Refining a minibinder against a DUF3848 domain-containing protein

The target is a DUF3848 domain-containing protein from Aneurinibacillus.

Target sequence: MNKEQIRGFLDKARHAIFLGEELKEGTKPKTQEEYLELYETRVERDPLRETALLKEAITPLLSLYKEKWRYDNRAAELMTGNSLPEPEDEEGWLLEVYDEIMNTDTEEEWEYFVARFTS

Starting binder sequence: GVLTELEYFKLRLAKMFDRASREYEAAPGDPEVQRRYEYAQRQFEAIFGPDADVDDALAELRRRA

Modelled complex:
């Protein structure tokens, strides 16, 4: 899977989380800050649909996400003596991805997140 | 600058605990909100230590970013 394909899936995941809709060819928000502003003003929320769209977008990347998460957790354990428990199932892993994306505040942080998959 | 992978991981934990704390303050009687708050607190303390302050952690990591 090349870098352009990875970014395509991540763009779809971001769109699903913040706008609650499927990303299609066409204009999309340009920055994480713009996504957050739209999210904060969005009136209707459909958690079941948003979860389904996120799952569809991120499933091709889930093995890679788990690998990066485990690497981070091991690094933290080596430095601190403590580690985090792994999510128990696929729904738990989707929640981890959701939480990470939801807690991204700037386009620089988003690009860092994307870079974890593409470097 | 650019955060290391470990610093980014720590930033995510601090943000999660901060968000969960605000949600808990807004709905302290909701058992699900309380469980998420306690989980986020334990994760934060496991990595940053039991005496760490989430606001200080966020400020430091955002300064490095």

All structures and shifts in binding described here are computed predictions, unconfirmed by measurement.

Round 1 makes two changes to the binder, Arg19→Tyr and Tyr39→Lys. Arg19, on helix 1, rests against target Met102 and hydrogen-bonds to Asn103, while Tyr39, on helix 2, only grazes target Pro85 and Glu96. The variant ranks about level with the start, which remains the baseline. Lys39 forms salt bridges with target Glu96 and Asp99, but binder Arg36 loses its own bridge to Asp99, and Tyr19 hardly reaches Asn103. Gains and losses may cancel.

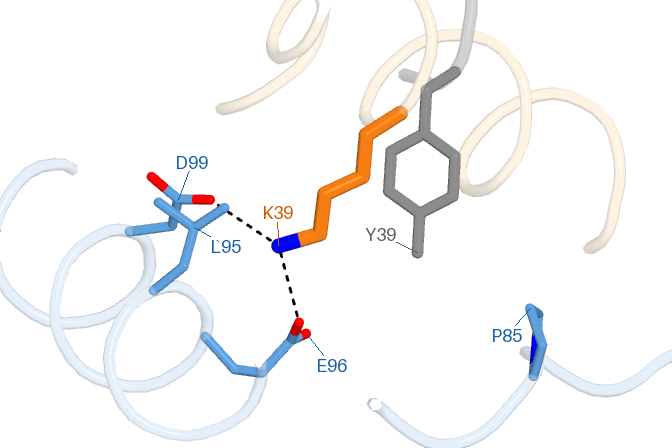
Tyr39→Lys near target Glu96 and Asp99, with the old side chain gray, the new one orange and target residues blue. Here and below, any dashes link polar atoms that lie close in one sampled model; the text follows the consensus of the predictions, so the two can differ.

Round 2 tries Leu6→Phe on helix 1, where the leucine contacts target Met79. The predicted effect is positive, and Phe6 joins the baseline. The ring keeps Met79 and adds target Ala76 and Thr80, so it probably buries more of this largely nonpolar patch.

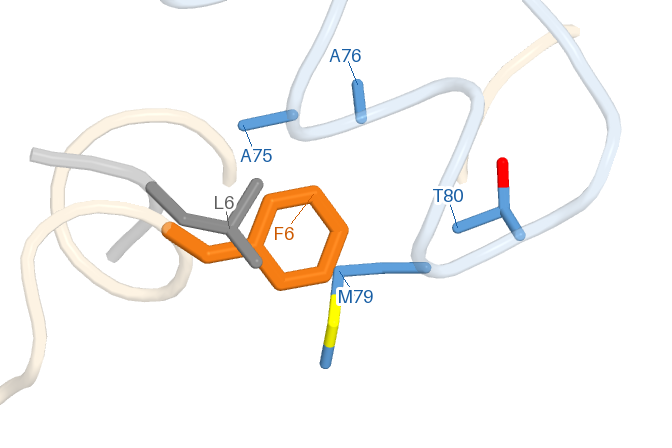
Leu6→Phe beside target Ala75, Ala76, Met79 and Thr80.

Round 3 pairs Arg19→His with Gln43→Tyr. Arg19 hydrogen-bonds to target Asn103 and the Met102 backbone, and Gln43, on helix 2, lies against target Leu84. The pair ranks lower and is dropped. Tyr43 adds contacts and hydrogen bonds with target Pro85 and Glu96, but His19 only brushes arginine's partners. The shorter reach at position 19 may cost more than the tyrosine supplies.

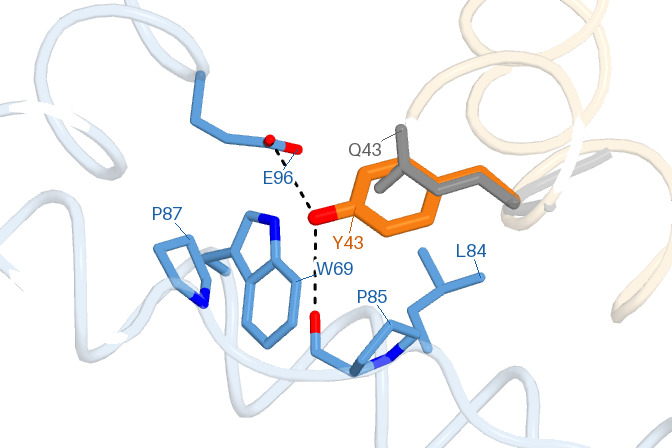
Gln43→Tyr near target Leu84, Pro85 and Glu96.

Round 4 alters helix 2 with Ala46→Glu and Ile47→Val. The Ala46 backbone hydrogen-bonds to target Asn82, and Ile47 meets Leu84 in the same target loop. This design underperforms in silico, so the baseline stands. Both interactions give way to glancing contacts, and binder Met16 leaves target Asp99. The fit against the loop seems to loosen, though either change could be responsible.

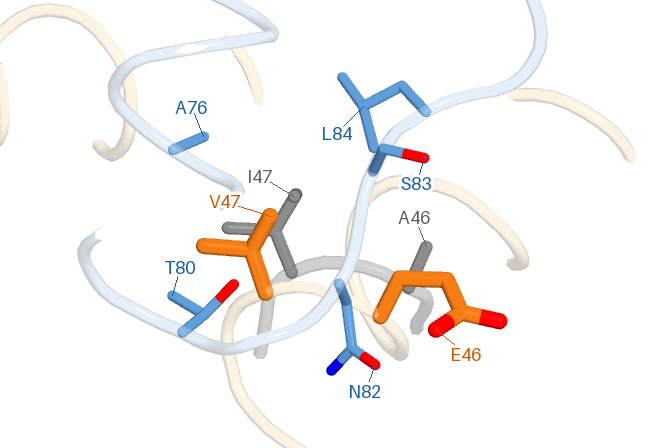
Ala46→Glu and Ile47→Val beside target Thr80, Asn82 and Leu84.

Round 5 introduces Thr4→Tyr and Tyr39→Arg. In the current baseline, Thr4 on helix 1 has no consistent partner, and Tyr39 hydrogen-bonds to target Glu96. By the model, the variant is more likely to bind, and both changes are kept. Tyr4 merely skims target Tyr112, whereas Arg39 lies along Leu95 and forms salt bridges with Glu96 and Asp99. Matching that acidic pair is the likelier source of the gain, which comes even as binder Arg12 loses its bridge to target Asp72.

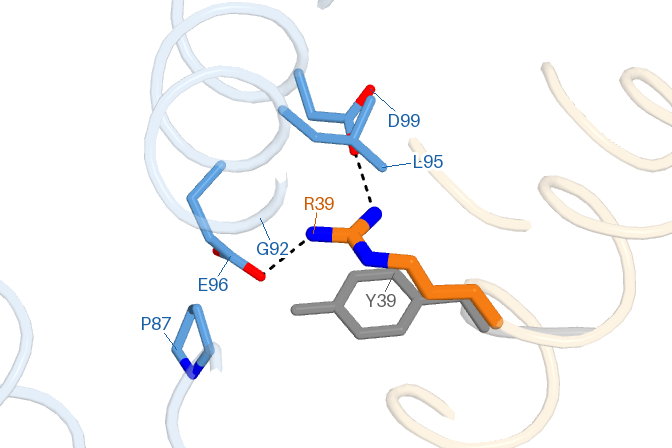
Tyr39→Arg near target Leu95, Glu96 and Asp99.

Round 6 combines Lys15→Arg with Ile47→Val. Lys15, on helix 1, bridges target Asp105 and Glu109 and hydrogen-bonds to the Asn103 backbone, while Ile47 contacts target Ser83 and Leu84. The result is far inferior by the score and is discarded. Arg15 keeps both salt bridges but loses Asn103, and Val47 scarcely reaches the loop. Preserving charge or hydrophobicity is apparently insufficient when side-chain shape changes.

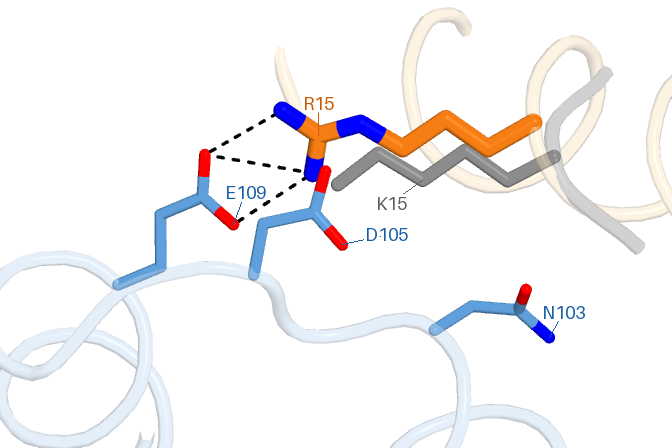
Lys15→Arg among target Asn103, Asp105 and Glu109.

Round 7 tests Glu5→Arg and Met16→Tyr on helix 1. Glu5 sits near the like charge of target Asp72, and Met16 touches target Asp99. The predicted effect is negative, and neither change is kept. Arg5 meets target Tyr71 and Tyr16 hydrogen-bonds to Asp99, while binder Gln43 loses a hydrogen bond to target Glu96. These contacts do not clearly explain the decline.

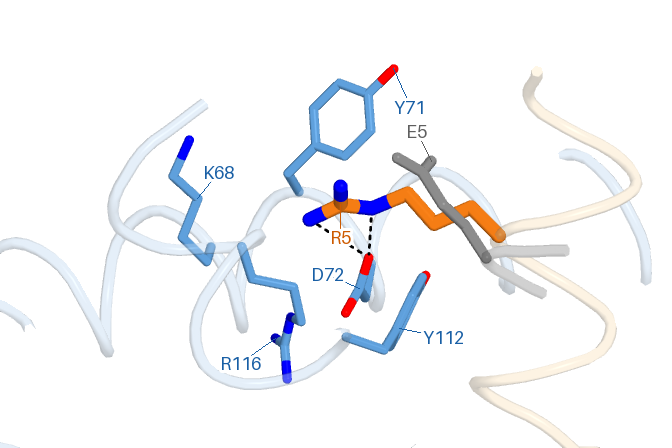
Glu5→Arg near target Tyr71 and Asp72.

Round 8 brings together Gly1→His, Arg19→Thr and Ile47→Gln. The terminal Gly1 has no regular partner, Arg19 leans on target Met102, and Ile47 sits against target Ser83 and Leu84. The variant ranks far lower and is set aside. It cannot be placed reliably on the target, so its contacts are unknown. Shortening residue 19 and making residue 47 polar plausibly removes two supports at once.

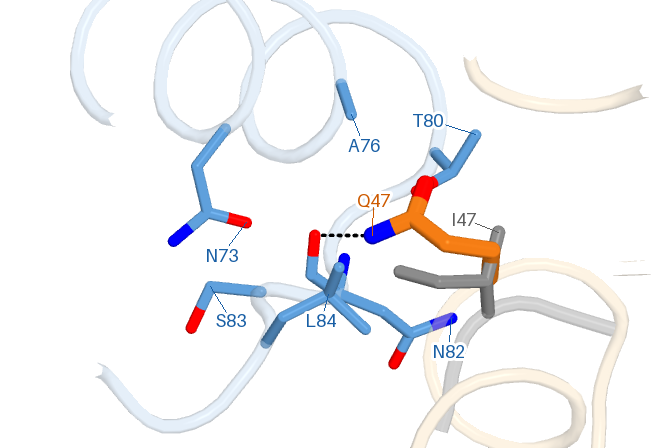
Ile47→Gln beside target Asn82, Ser83 and Leu84.

Round 9 makes the changes Phe6→Ser and Met16→Lys. Phe6 covers target Ala76, Met79 and Thr80, and Met16 contacts target Asp99. The predicted effect is roughly neutral, leaving the baseline in place. Ser6 touches target Ala75 and Met79, Lys16 adds a salt bridge to target Glu96, and binder Arg12 regains its bridge to Asp72. The added charge pairs may offset the loss of the ring.

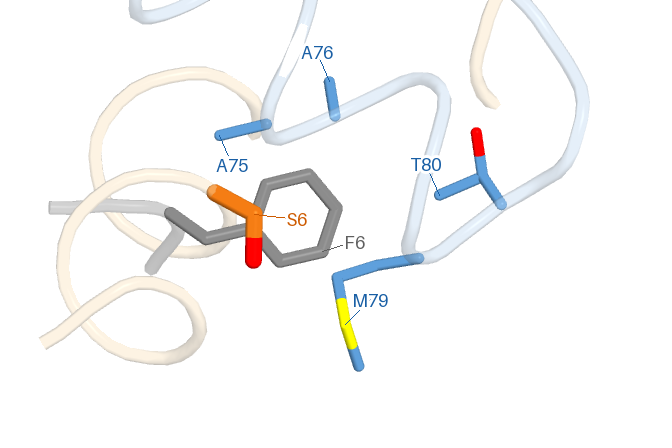
Phe6→Ser beside target Ala75, Ala76, Met79 and Thr80.

Round 10 couples Glu5→Arg with Ala46→Arg. Glu5 still lies near target Asp72, and Ala46 bonds through its backbone to target Asn82. The design performs about the same in silico and is not adopted. Arg5 bridges to Asp72 but approaches target Arg116, perhaps trading one repulsion for another. Arg46 keeps the backbone bond and adds a hydrogen bond to the backbone of target Ser83, without evident net benefit.

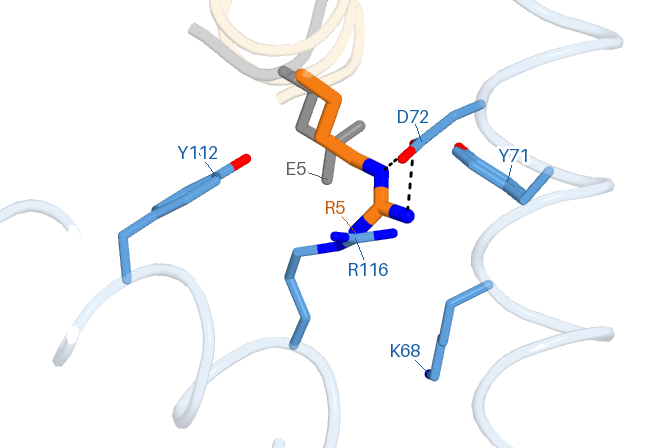
Glu5→Arg near target Tyr71, Asp72 and Arg116.

Round 11 tries Tyr4→Trp and Arg12→Lys on helix 1. Tyr4 lightly touches target Tyr112, and Arg12 bridges target Glu96 and Glu100. The pair outperforms the baseline in silico and replaces it. Trp4 settles against Tyr112 with a hydrogen bond, Lys12 retains the Glu100 bridge, and binder Leu3, Glu5 and Tyr8 gain contacts. Helix 1 appears to seat more closely, though neither change can be credited alone.

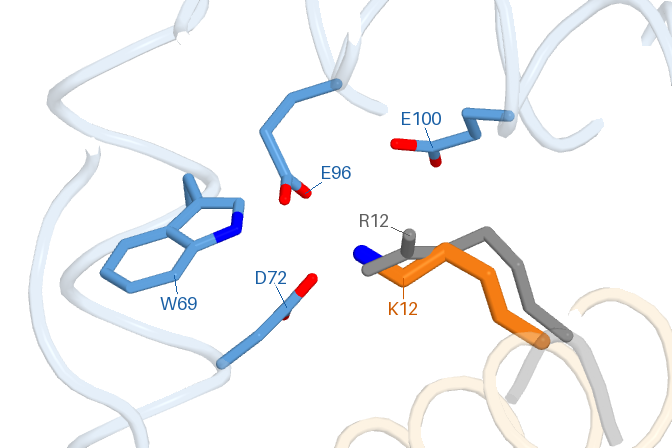
Arg12→Lys among target Trp69, Asp72, Glu96 and Glu100.

Round 12 applies Phe6→Ala, Arg39→Leu and Ile47→Phe. Phe6 covers the patch around target Met79, Arg39 pairs with target Glu96 and Asp99, and Ile47 contacts target Asn82 and Leu84. By the model, this variant is far less likely to bind, and it is rejected. Ala6 still touches its patch and Phe47 spreads across the loop, but Leu39 cannot form salt bridges, and binder Lys15 and Gln43 lose hydrogen bonds. The missing charge at position 39 is a likely contributor.

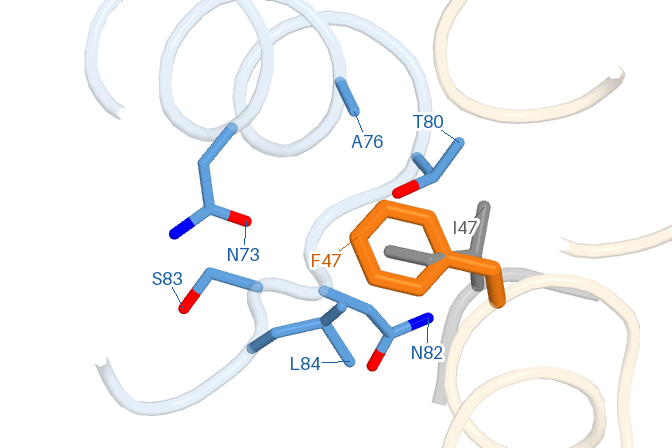
Ile47→Phe beside target Ala76, Asn82, Ser83 and Leu84.

Round 13 changes helix 1 with Trp4→Tyr, Phe9→Lys and Lys12→Leu. Trp4 engages target Tyr112, Phe9 contacts target Asp72, Ala76 and Leu84, and Lys12 bridges to target Glu100. The design is superior by the score and becomes the baseline. Tyr4 and Leu12 stay against their partners without the polar bonds, and Lys9 makes only faint contacts. Binder Met16 gains target Asn103, while binder Tyr8 loses Arg116. With so much given up, the contacts do not account for the improvement.

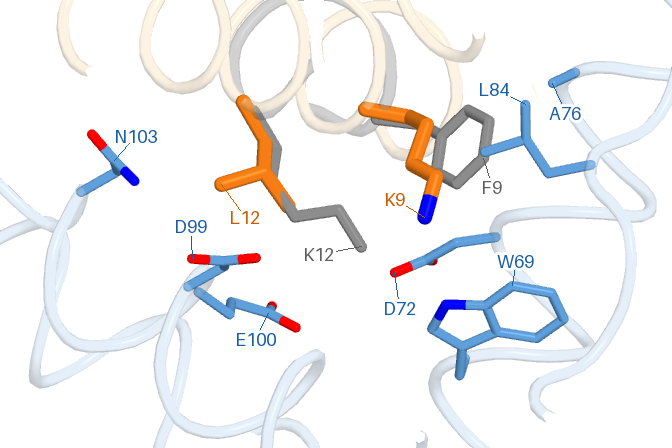
Phe9→Lys and Lys12→Leu near target Trp69, Asp72, Leu84 and Glu100.

Round 14 tests Tyr4→Ser and Arg39→Leu. Tyr4 rests on target Tyr112, and Arg39 engages target Leu95, Glu96 and Asp99. The predicted effect is strongly negative, so the baseline holds. Ser4 hardly reaches Tyr112, Leu39 has no lasting contact, and binder Val2, Glu5 and Gln43 also lose interactions. Both designs carrying Leu39 fall sharply, suggesting that the acidic patch needs a positive partner, although the lost ring at position 4 may also matter.

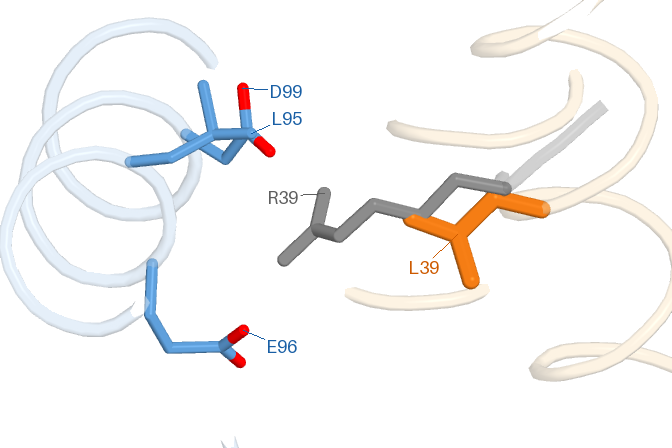
Arg39→Leu near target Leu95, Glu96 and Asp99.

Round 15 pairs Glu5→Val with Arg19→Ile. Glu5 now lies against target Tyr71, and Arg19 contacts target Met102 and hydrogen-bonds to Asn103. The variant greatly underperforms in silico and is dropped. No dependable binding arrangement emerges. Isoleucine lacks arginine's reach and side-chain hydrogen bonding, a plausible cause, but a role for Val5 cannot be excluded.

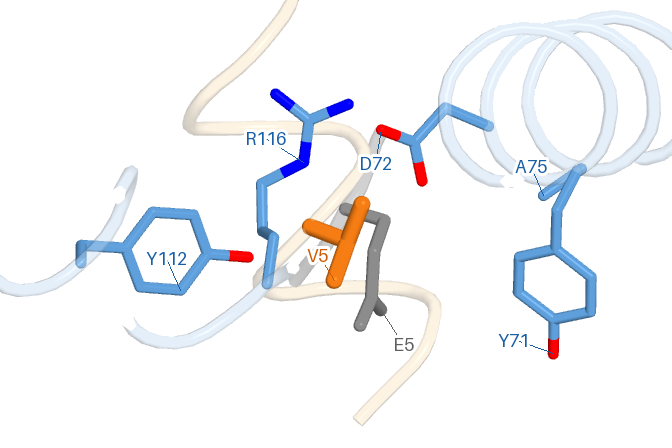
Glu5→Val near target Tyr71, Asp72 and Tyr112.

Round 16 introduces Tyr8→Thr, Lys9→Asn and Lys15→Leu on helix 1. Tyr8 hydrogen-bonds to target Glu100 and touches Tyr112, Lys9 grazes target Trp69, Asp72 and Leu84, and Lys15 holds target Asn103, Asp105 and Glu109. The design ranks far lower and is not retained. The binder is modelled in a different position, with Thr8 and Asn9 hydrogen-bonding to target Lys55 and Leu15 against target Glu91. Losing the Tyr8 and Lys15 interactions probably leaves too little to favor the original placement.

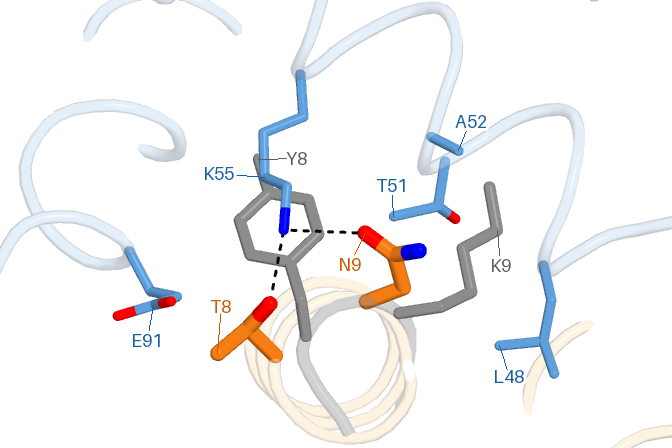
Tyr8→Thr and Lys9→Asn near target Ala52, Lys55 and Glu91, with the old binder laid onto the new pose.

The best design overall comes from round 13 and ranks far higher than the start, with a confidently predicted interface. Its net changes are Thr4→Tyr, Leu6→Phe, Phe9→Lys, Arg12→Leu and Tyr39→Arg.

Final binder sequence: GVLYEFEYKKLLLAKMFDRASREYEAAPGDPEVQRRYERAQRQFEAIFGPDADVDDALAELRRRA

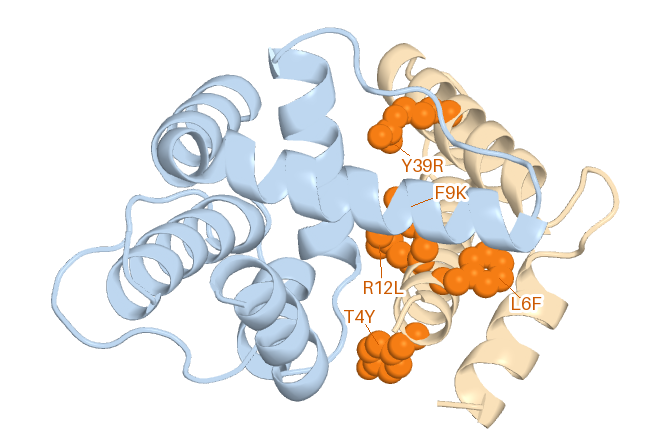
The final complex, with the target pale blue, the binder pale orange and side chains that differ from the start as orange spheres.

The predictions favor a binder that meets this target's acidic patches with well-placed positive side chains: arginine at position 39 for target Glu96 and Asp99, and lysine at 15 for target Asp105, Glu109 and the Asn103 backbone, supported by binder Arg62 at Asp105. They also favor the long, hydrogen-bonding arginine at 19, reaching target Met102 and Asn103.

Around these polar anchors, the favored binder has phenylalanine at 6 over the target's Met79 patch, aromatic rings at 4 and 8 against target Tyr112, and isoleucine at 47 against the loop carrying target Leu84. Positions 9 and 12 appear more permissive, requiring neither a ring at 9 nor a charge at 12.

Only Leu6→Phe is tested alone, so the other preferences are inferred from combinations. With that limit, the predictions argue against removing the charge at 39, replacing Lys15 or Arg19, stripping the rings from 4 and 8, or making residue 47 smaller or polar.